The binder, an antibody Fv, covers a largely helical surface of a YCII-related domain-containing protein from Luteimonas, together with the edge of a neighbouring strand. Every structure and binding effect described here is calculated, and none has been measured.

Target sequence: MMSTIGMASLLFLVIYGPGPAWEPGKPTREQPLQQHGSYMLDLHEQGVMREAGGFVDADGGAAVIFAVDERQARSILDTDPAIERGVMSYTLRQWAPLDWTALGERRRARREQEAAGAEHPAPEPAPQD

Starting design: VH: QVHLVQSGAEVKKPGASVKVSCKASGYTLIFVRAHWVRQAPGQRLEWMGWIDFKYDYTRYSQKFQDRVTITRDTSASTAYMELSSLRSEDTAVYYCALTGILLGGHDEIIWGQGTMVTVSS VL: DIVMTQSPDSLAVSLGERATINCKSSQNLLGRYSDYYDLAWYQQKPGQPPKLLFYWASYRASGVPDRFSGSGSGTDFTLTISSLQAEDVAVYYCHQSYSYSQTFGGGTKVEIK

Folding the sequences together gives this model.
Amino acid sequence: MMSTIGMASLLFLVIYGPGPAWEPGKPTREQPLQQHGSYMLDLHEQGVMREAGGFVDADGGAAVIFAVDERQARSILDTDPAIERGVMSYTLRQWAPLDWTALGERRRARREQEAAGAEHPAPEPAPQD
Amino acid sequence: QVHLVQSGAEVKKPGASVKVSCKASGYTLIFVRAHWVRQAPGQRLEWMGWIDFKYDYTRYSQKFQDRVTITRDTSASTAYMELSSLRSEDTAVYYCALTGILLGGHDEIIWGQGTMVTVSS
Amino acid sequence: DIVMTQSPDSLAVSLGERATINCKSSQNLLGRYSDYYDLAWYQQKPGQPPKLLFYWASYRASGVPDRFSGSGSGTDFTLTISSLQAEDVAVYYCHQSYSYSQTFGGGTKVEIK
């Protein structure tokens, strides 16, 4: 599904952490992040952010976003009020997730073909890689 | 397909104020910042500031921070730049530009056509 | 404010020859959250708004011909036109967005000799 941000085809993993303006000794919920929350909801509503959440065991959190390239991904992140004001920082990795459902379906189909061939003698199949 | 249309040319006297508008046609702008950049005749580009279109916060150039106010009207998709206490050296073309996530394209920045402001006694 | 110094102020180059434009910042432009420099190059022709050529010092904007290249690091940056064409006659500006108070260089006017 393409978002209104465009024809994004790439995924990026975002790891958020404290930035230079993070208030020391205060947990994430006590940081000035109300506009960040609104920004993240706007990204989700526009189909840009697939999922996001806070870390249970550390300050910060993670998100998965769609973008057409790294330039756009960083523009999305740098427009976030929390990043612009330095309350949070981020690291960014482009991510190429595999389609484990499709892989499982291909393996299941191959196994069914092999079983059908074993029930009825047929010419030797080509090796499968 | 976002287009920026700026208000028309202005002639002002020293000491007055000018307010220039910049309308983004066709789309709701959620993830963008509107910049103001001016250029006096024969001079370099000067960045004046920006406003976040949705979240209503601003950054200003040190040079202009005491005289410039940048605002926006979200429902009209319009940004404004007001420069007060005008001097003859404020005679310039004033450009608006959008950065951020742009709808309908892959452009990194979109510029308005510019607004000539002439300050003469 | 971060001072952006361009050299030369003007440059006359024969068609097909190399044009080299330098930009020096008063401080390092390496971004806080990335390995990228907050340095851009713009081209401006008479009566037109600027056009982005490069961001992050060396990353080509959409639609910019291959004869243009951007390079540099730290405080020293270069825009090169490997083979000048007639349509490249313009003023070129470097720009920093590292600081909240953004600044442009003084510009370099490129003309055909």
């Amino acid at each position: 599904m393409m978002s209104t941000i465009g024809m994004a085809s790439l995924l990026f993993l975002v790891i958020y952490g404290p930035g230079p303006a993070w208030e020391p000794g205060k947990p994430t919920r006590e940081q000035p992040l109300q506009q960040h929350g609104s920004y993240m909801l706007d990204l989700h509503e526009q189909g840009v952010m697939r999922e996001a959440g806070g870390f249970v065991d550390a300050d910060g959190g993670a998100a998965v976003i769609f973008a057409v390239d790294e330039r756009q991904a960083r523009s999305i992140l740098d427009t976030d009020p929390a990043i612009e004001r330095g309350v949070m920082s981020y690291t960014l990795r482009q991510w190429a997730p595999l389609d484990w459902t499709a892989l499982g379906e291909r393996r299941r189909a191959r196994r069914e073909q092999e079983a059908a061939g074993a029930e009825h003698p047929a010419p030797e199949p080509a090796p499968q890689d | 397909q976002v287009h920026l249309v700026q208000s028309g040319a202005e002639v002002k006297k020293p000491g007055a104020s000018v307010k220039v508008s910049c309308k983004a046609s066709g789309y709701t702008l959620i993830f963008v910042r509107a910049h103001w950049v001016r250029q006096a005749p024969g001079q370099r580009l000067e960045w004046m500031g920006w406003i976040d279109f949705k979240y209503d916060y601003t950054r200003y150039s040190q040079k202009f921070q005491d005289r410039v106010t940048i605002t926006r009207d979200t429902s009209a998709s319009t940004a404004y730049m007001e420069l007060s206490s005008l001097r003859s050296e404020d005679t310039a073309v004033y450009y608006c530009a959008l950065t951020g996530i742009l709808l309908g394209g892959h452009d990194e920045i979109i510029w308005g056509q510019g607004t000539m402001v002439t300050v003469s006694s | 404010d971060i001072v952006m110094t361009q050299s030369p102020d003007s440059l006359a180059v024969s068609l097909g020859e190399r044009a080299t434009i330098n930009c020096k910042s008063s401080q390092n432009l390496l971004g806080r959250y990335s390995d990228y420099y907050d340095l851009a190059w713009y081209q401006q022709k008479p009566g037109q708004p600027p056009k982005l050529l490069f961001y992050w010092a060396s990353y080509r904007a959409s639609g910019v011909p291959d004869r243009f290249s951007g390079s540099g690091s730290g405080t020293d940056f270069t825009l090169t036109i490997s083979s000048l064409q007639a349509e490249d006659v313009a003023v070129y500006y470097c720009h920093q967005s590292y600081s909240y108070s953004q600044t442009f260089g003084g510009g370099t006017k490129v003309e055909i000799k």

Numbering runs sequentially along each chain, and binder residues are marked heavy or light. In the starting model, heavy CDR-H1 and CDR-H2 lie against the target helix bearing Y39, D42, L43 and Q46, and also reach target E84. CDR-H3 and the light chain meet the helical stretch around target E70, R71, R74 and I76. Each mutant is made from, and compared with, the best design so far, called the incumbent.

Heavy I101L/light Y36V is predicted to bind much more weakly. In the incumbent, heavy I101 of CDR-H3 rests on target I5 and I76, while light Y36 of CDR-L1 hydrogen-bonds to target E70 and lies against it and R74. Leucine shifts the branch point of a hydrophobic side chain, and valine gives up both reach and the hydroxyl. The mutant cannot be placed reliably on the target, so the cause remains open.

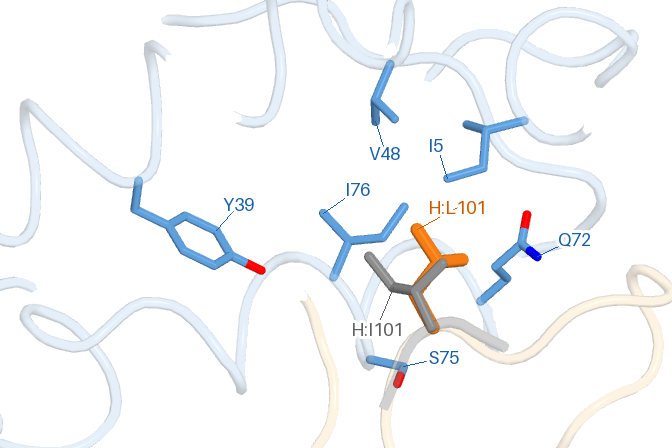
Heavy I101L near target I5, Q72 and I76, with the old side chain gray, the new one orange and target residues blue. These views use one predicted model apiece and draw its polar contacts as dashes; the description keeps to bonds found in a majority of the models.

For light Y33V/Y36K, the predicted effect is strongly negative. Light Y33, in CDR-L1, covers target I83 and S89, a span that valine is probably too short to match. Lysine at light 36 offers a positive charge to target E70 in place of the ring. No dependable model of the complex emerges to show what either new side chain does.

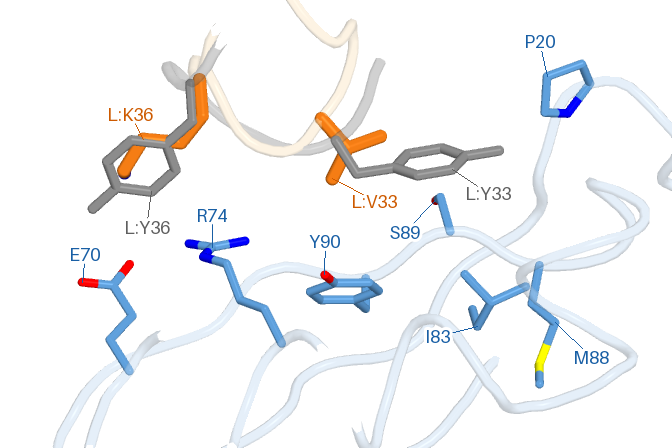
Light Y33V/Y36K laid onto the incumbent's pose, near target E70, R74, I83 and S89.

Heavy F31Y/light Y100S is also predicted to bind far more weakly. Heavy F31 of CDR-H1 nestles among target Y39, D42, L43 and Q46, where an added hydroxyl may be hard to accommodate. Light Y100 of CDR-L3 hydrogen-bonds to the backbone of target E84, which serine may not reach. Both explanations are tentative, since the mutant's placement is uncertain.

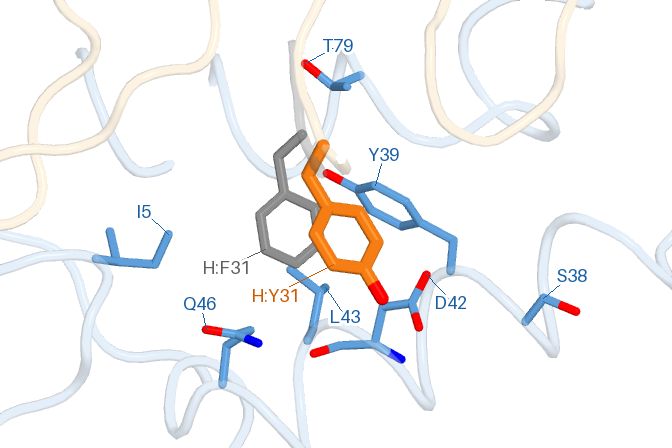
Heavy F31Y laid onto the incumbent's pose, among target Y39, D42, L43 and Q46.

Heavy L103Y/light Y55N has a large negative predicted effect and yields no trustworthy binding geometry. Heavy L103, in CDR-H3, has no lasting target contact at this stage. Light Y55 is a framework residue that leans on target R71. Aromatic rings are good partners for arginine, so losing this one could matter, although the bulkier residue at heavy 103 may contribute.

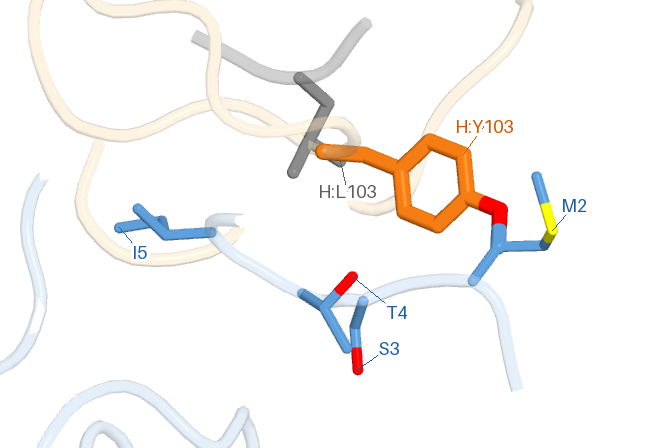
Heavy L103Y beside target M2, S3, T4 and I5.

With heavy R33W/K54R, binding is predicted to be much weaker. Heavy R33 of CDR-H1 hydrogen-bonds to the backbone of target D78 and T79 and touches E84, while heavy K54 of CDR-H2 forms a salt bridge with target D42. Arginine preserves the charge at heavy 54, whereas tryptophan puts a rigid, neutral ring where a flexible hydrogen-bond donor was. The latter is the more drastic change, but no convincing complex is obtained to confirm its role.

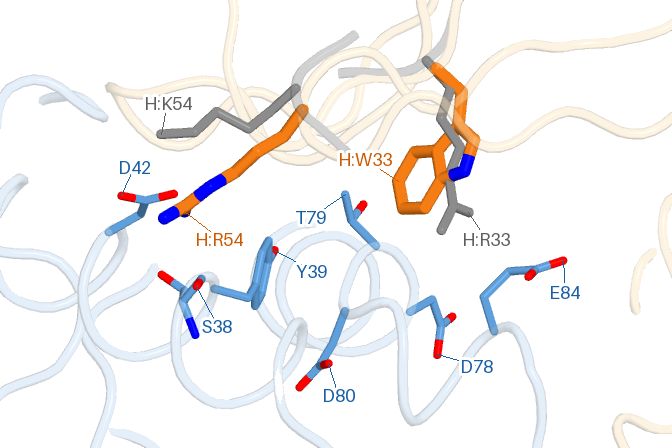
Heavy R33W/K54R laid onto the incumbent's pose, near target D42, D78, T79 and E84.

Light S34L/Y100H is predicted to bind more weakly. Light S34 of CDR-L1 only grazes target R74, and leucine adds nonpolar bulk there. Histidine at light 100 is shorter than tyrosine and may miss the hydrogen bond to the backbone of target E84. The new contacts cannot be read, because the mutant's position is poorly defined.

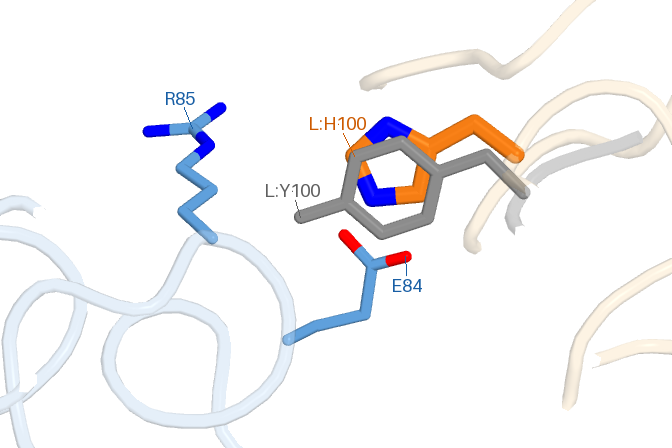
Light Y100H beside target E84 and R85.

The predicted effect of heavy K54R/I101Y is strongly negative. The substitutions enlarge the salt-bridge partner of target D42 and bring an aromatic ring to the patch formed by target I5 and I76. Neither obviously conflicts with its surroundings, and without a credible model the loss is unexplained.

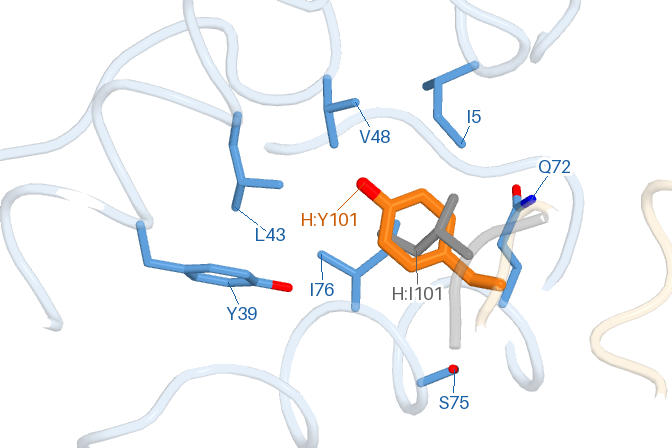
Heavy I101Y near target I5, V48, Q72 and I76.

Heavy D52N/E108L is predicted to bind more tightly and becomes the incumbent. Heavy D52, in CDR-H2, only brushes target T79, whereas asparagine hydrogen-bonds to the T79 backbone and to target E84. Replacing a carboxylate with an amide plausibly removes repulsion from E84 while supplying a donor. Heavy R33 gains a salt bridge to E84 and gives up its bond to the T79 backbone. In CDR-H3, heavy L108 makes no persistent contact, so the design improves despite losing the salt bridge between heavy E108 and target R71.

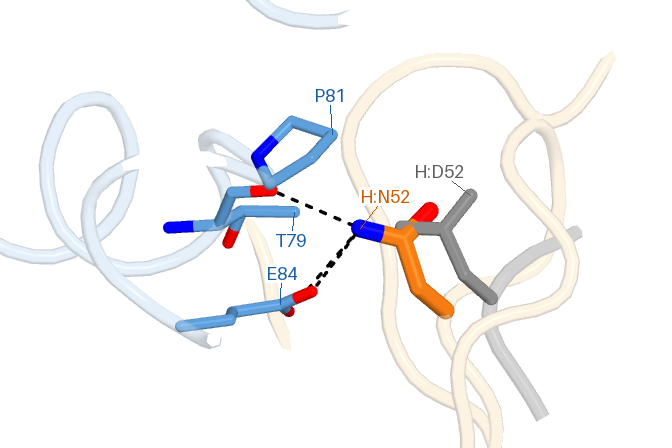
Heavy D52N with target T79, P81 and E84.

For heavy I101Y/light Y36K the predicted effect is positive, and both substitutions are carried forward. Heavy I101 by now touches target Q72 and I76, and tyrosine keeps these contacts while extending to target V48. Light K36 trades the hydrogen bond and ring packing of tyrosine for a salt bridge with target E70, although light D35 now sits close to that like charge. Each substitution appeared earlier in a mutant predicted to be much weaker, so their effects seem to depend on the accompanying changes.

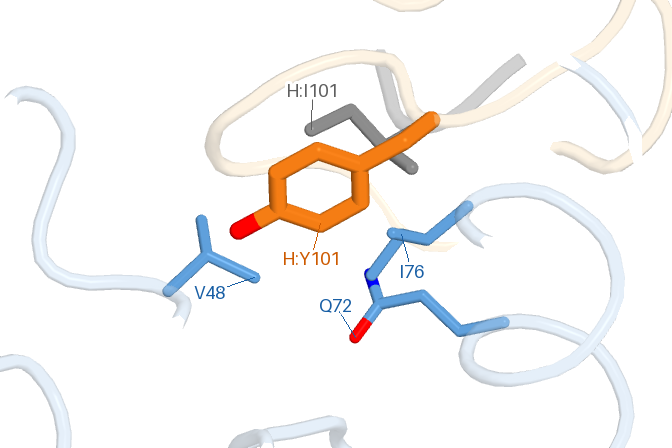
Heavy I101Y with target V48, Q72 and I76.

Heavy G100A/light Y55L is predicted to bind far more weakly. Heavy G100 of CDR-H3 just skims target S75 and T79, where even a methyl group might crowd the interface or alter the loop. Leucine at light 55 removes the aromatic face presented to target R71. The modelled complex is too uncertain to distinguish these possibilities.

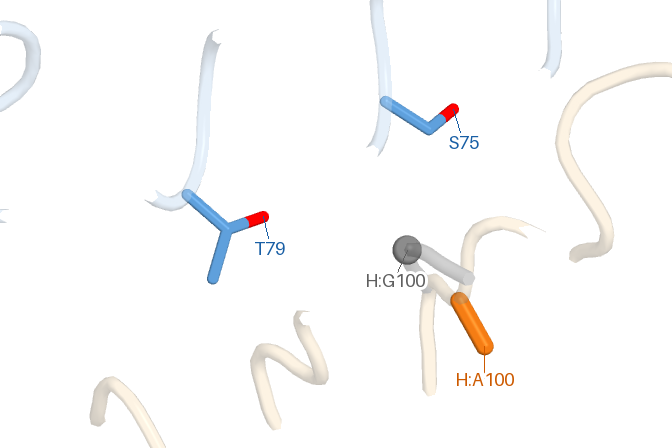
Heavy G100A laid onto the incumbent's pose, beside target S75 and T79.

A large negative effect is predicted for light R32P/K36A. Alanine cannot maintain the salt bridge from light K36 to target E70. Light R32 has only a glancing contact with target P20, but proline restricts the backbone and could reshape CDR-L1. No well-defined bound arrangement is found.

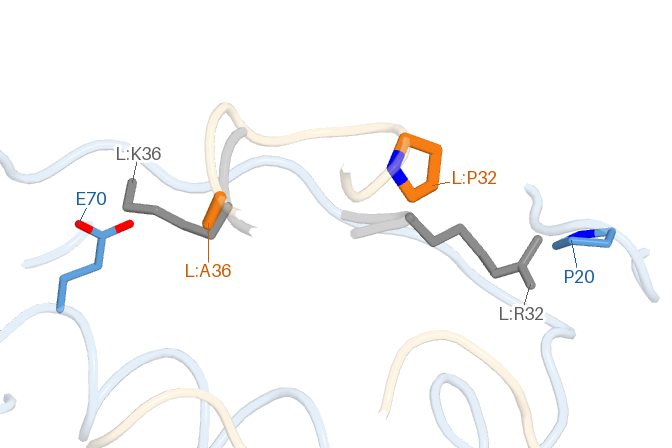
Light R32P/K36A laid onto the incumbent's pose, near target P20 and E70.

Heavy F31T/W50K is predicted to bind more weakly. Threonine at heavy 31 retains target Y39 but loses D42, L43 and Q46. In CDR-H2, heavy K50 replaces the packing of tryptophan on target E84 with a salt bridge. Heavy R33 picks up target D78, but other contacts lapse: heavy I30 with target Q46, heavy R59 with the E84 backbone, and heavy L108, which had settled against target R71. The added charge pair apparently does not repay the loss of two aromatic surfaces.

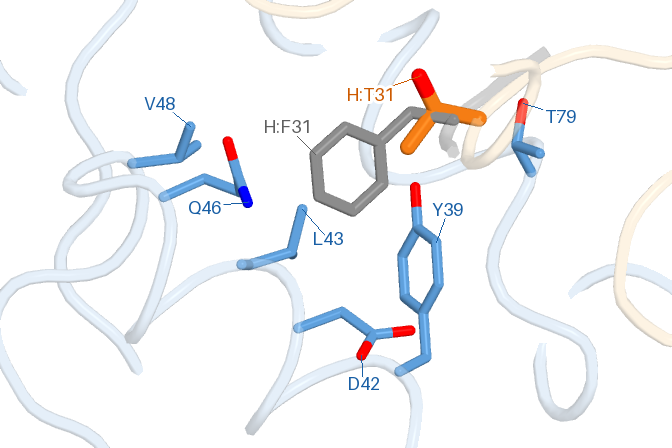
Heavy F31T with target Y39, D42, L43 and Q46.

For heavy G100F/light Y55F, the predicted effect is strongly negative, and the mutant finds no reliable placement. Light F55 keeps the ring that meets target R71 and lacks only the hydroxyl. Heavy F100 introduces a large side chain where glycine lay close to target S75 and T79. Crowding would fit both substitutions tried at heavy 100, but each came with a change at light 55.

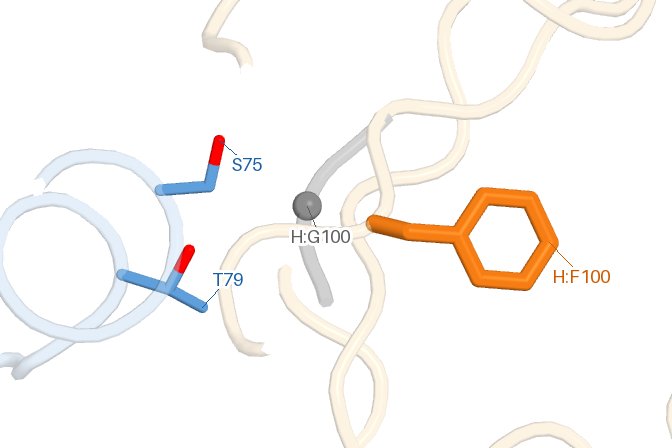
Heavy G100F laid onto the incumbent's pose, beside target S75 and T79.

Heavy Y101S/light A61Y is predicted to bind more weakly. Heavy S101 still touches target I76 and meets S75, hydrogen-bonding to it through its own backbone, but no longer reaches V48 or Q72. In CDR-L2, light Y61 lies against target R71, where alanine had no regular contact. These gains seem insufficient to replace the coverage of the larger residue at heavy 101.

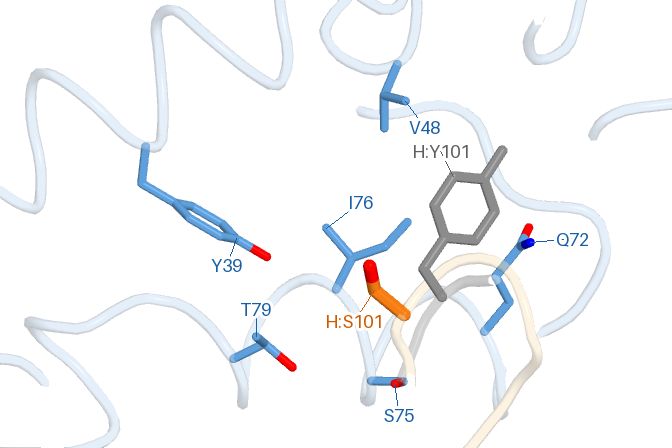
Heavy Y101S with target V48, Q72, S75 and I76.

Heavy A34I/L108I is predicted to bind more tightly and takes over as the incumbent. Heavy 34, in CDR-H1, has no sustained target contact as either residue, and heavy I108 rests on target R71 as leucine did. The new contact lies elsewhere, between heavy L103 and target Q46. The substitutions may adjust how the loops sit, but their own contacts do not explain the gain.

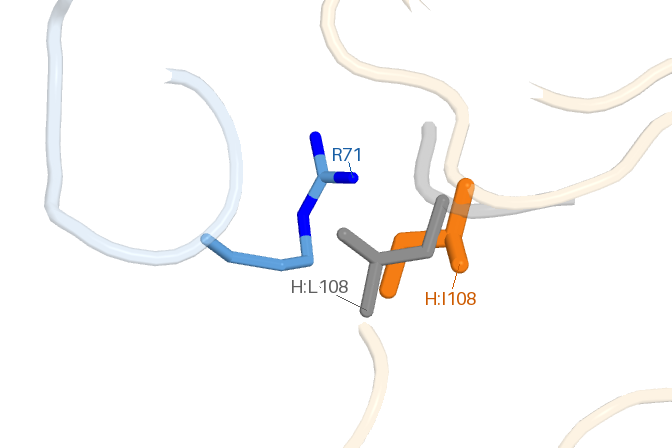
Heavy L108I beside target R71.

Heavy K54R/I108S leaves predicted binding essentially unchanged and is not kept. Heavy R54 preserves the salt bridge to target D42, though without lysine's packing, and heavy S108 scarcely reaches target R71. Heavy R33 stops packing against target E84, and light Y33 loses target I83 and its backbone hydrogen bond to target R74. Arginine at heavy 54 is thus tolerated here, which suggests that it does not alone account for the earlier losses.

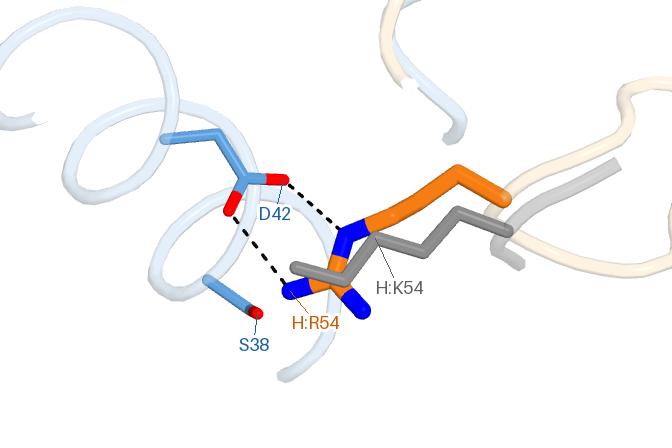
Heavy K54R with target S38 and D42.

Heavy Y101F/light K36Y is predicted to bind much more weakly. Heavy F101 keeps target Q72 and I76 and adds I5 and V48, while the backbone of heavy G105 gains a hydrogen bond to Q72. Restoring light Y36 exchanges the salt bridge with target E70 for a hydrogen bond and packing. Heavy I108 also loses target R71, and light Y33 loses target I83. The missing charge pair or the missing hydroxyl at heavy 101 may be responsible, but the contacts hardly account for so large a drop.

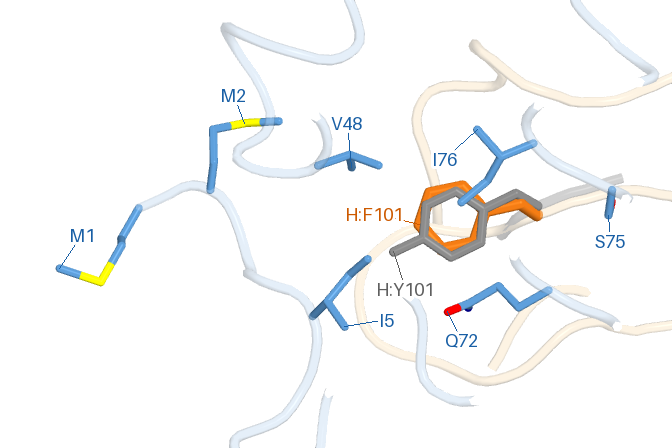
Heavy Y101F with target I5, V48, Q72 and I76.

The best design overall carries heavy A34I/D52N/I101Y/E108I and light Y36K. It is predicted to bind far more tightly than the starting design, and its modelled interface is moderately certain.

Final design: VH: QVHLVQSGAEVKKPGASVKVSCKASGYTLIFVRIHWVRQAPGQRLEWMGWINFKYDYTRYSQKFQDRVTITRDTSASTAYMELSSLRSEDTAVYYCALTGYLLGGHDIIIWGQGTMVTVSS VL: DIVMTQSPDSLAVSLGERATINCKSSQNLLGRYSDKYDLAWYQQKPGQPPKLLFYWASYRASGVPDRFSGSGSGTDFTLTISSLQAEDVAVYYCHQSYSYSQTFGGGTKVEIK

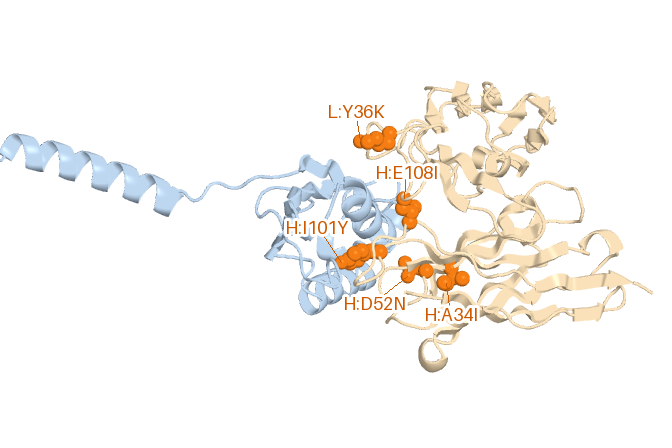
The final complex, with the target pale blue, the binder pale orange and side chains that differ from the start as orange spheres.

Since every substitution was tested in a pair, the preferences for single positions are inferences. The predictions favor positive charges and hydrogen-bond donors facing the target's acidic residues: lysine or arginine at heavy 54 for D42, arginine at heavy 33 and asparagine at heavy 52 for E84 and the backbone around D78 and T79, and lysine at light 36 for E70. Target R71 appears not to need an acidic partner, as isoleucine serves at heavy 108.

They also favor broad aromatic packing: heavy F31 and Y55 on the helix carrying target Y39, heavy W50 on target E84, heavy Y101 on target Q72 and I76, light Y33 on target I83 and S89, and light Y55 and W56 around target R71. Isoleucine at heavy 34 accompanies a predicted gain without direct contact. The changes to avoid are shrinking the rings at heavy 31, heavy 101 or light 33, replacing heavy R33 or light Y55, enlarging heavy G100, and removing the charge from light K36. New contacts alone, even a salt bridge, do not ensure tighter predicted binding when established ones are given up.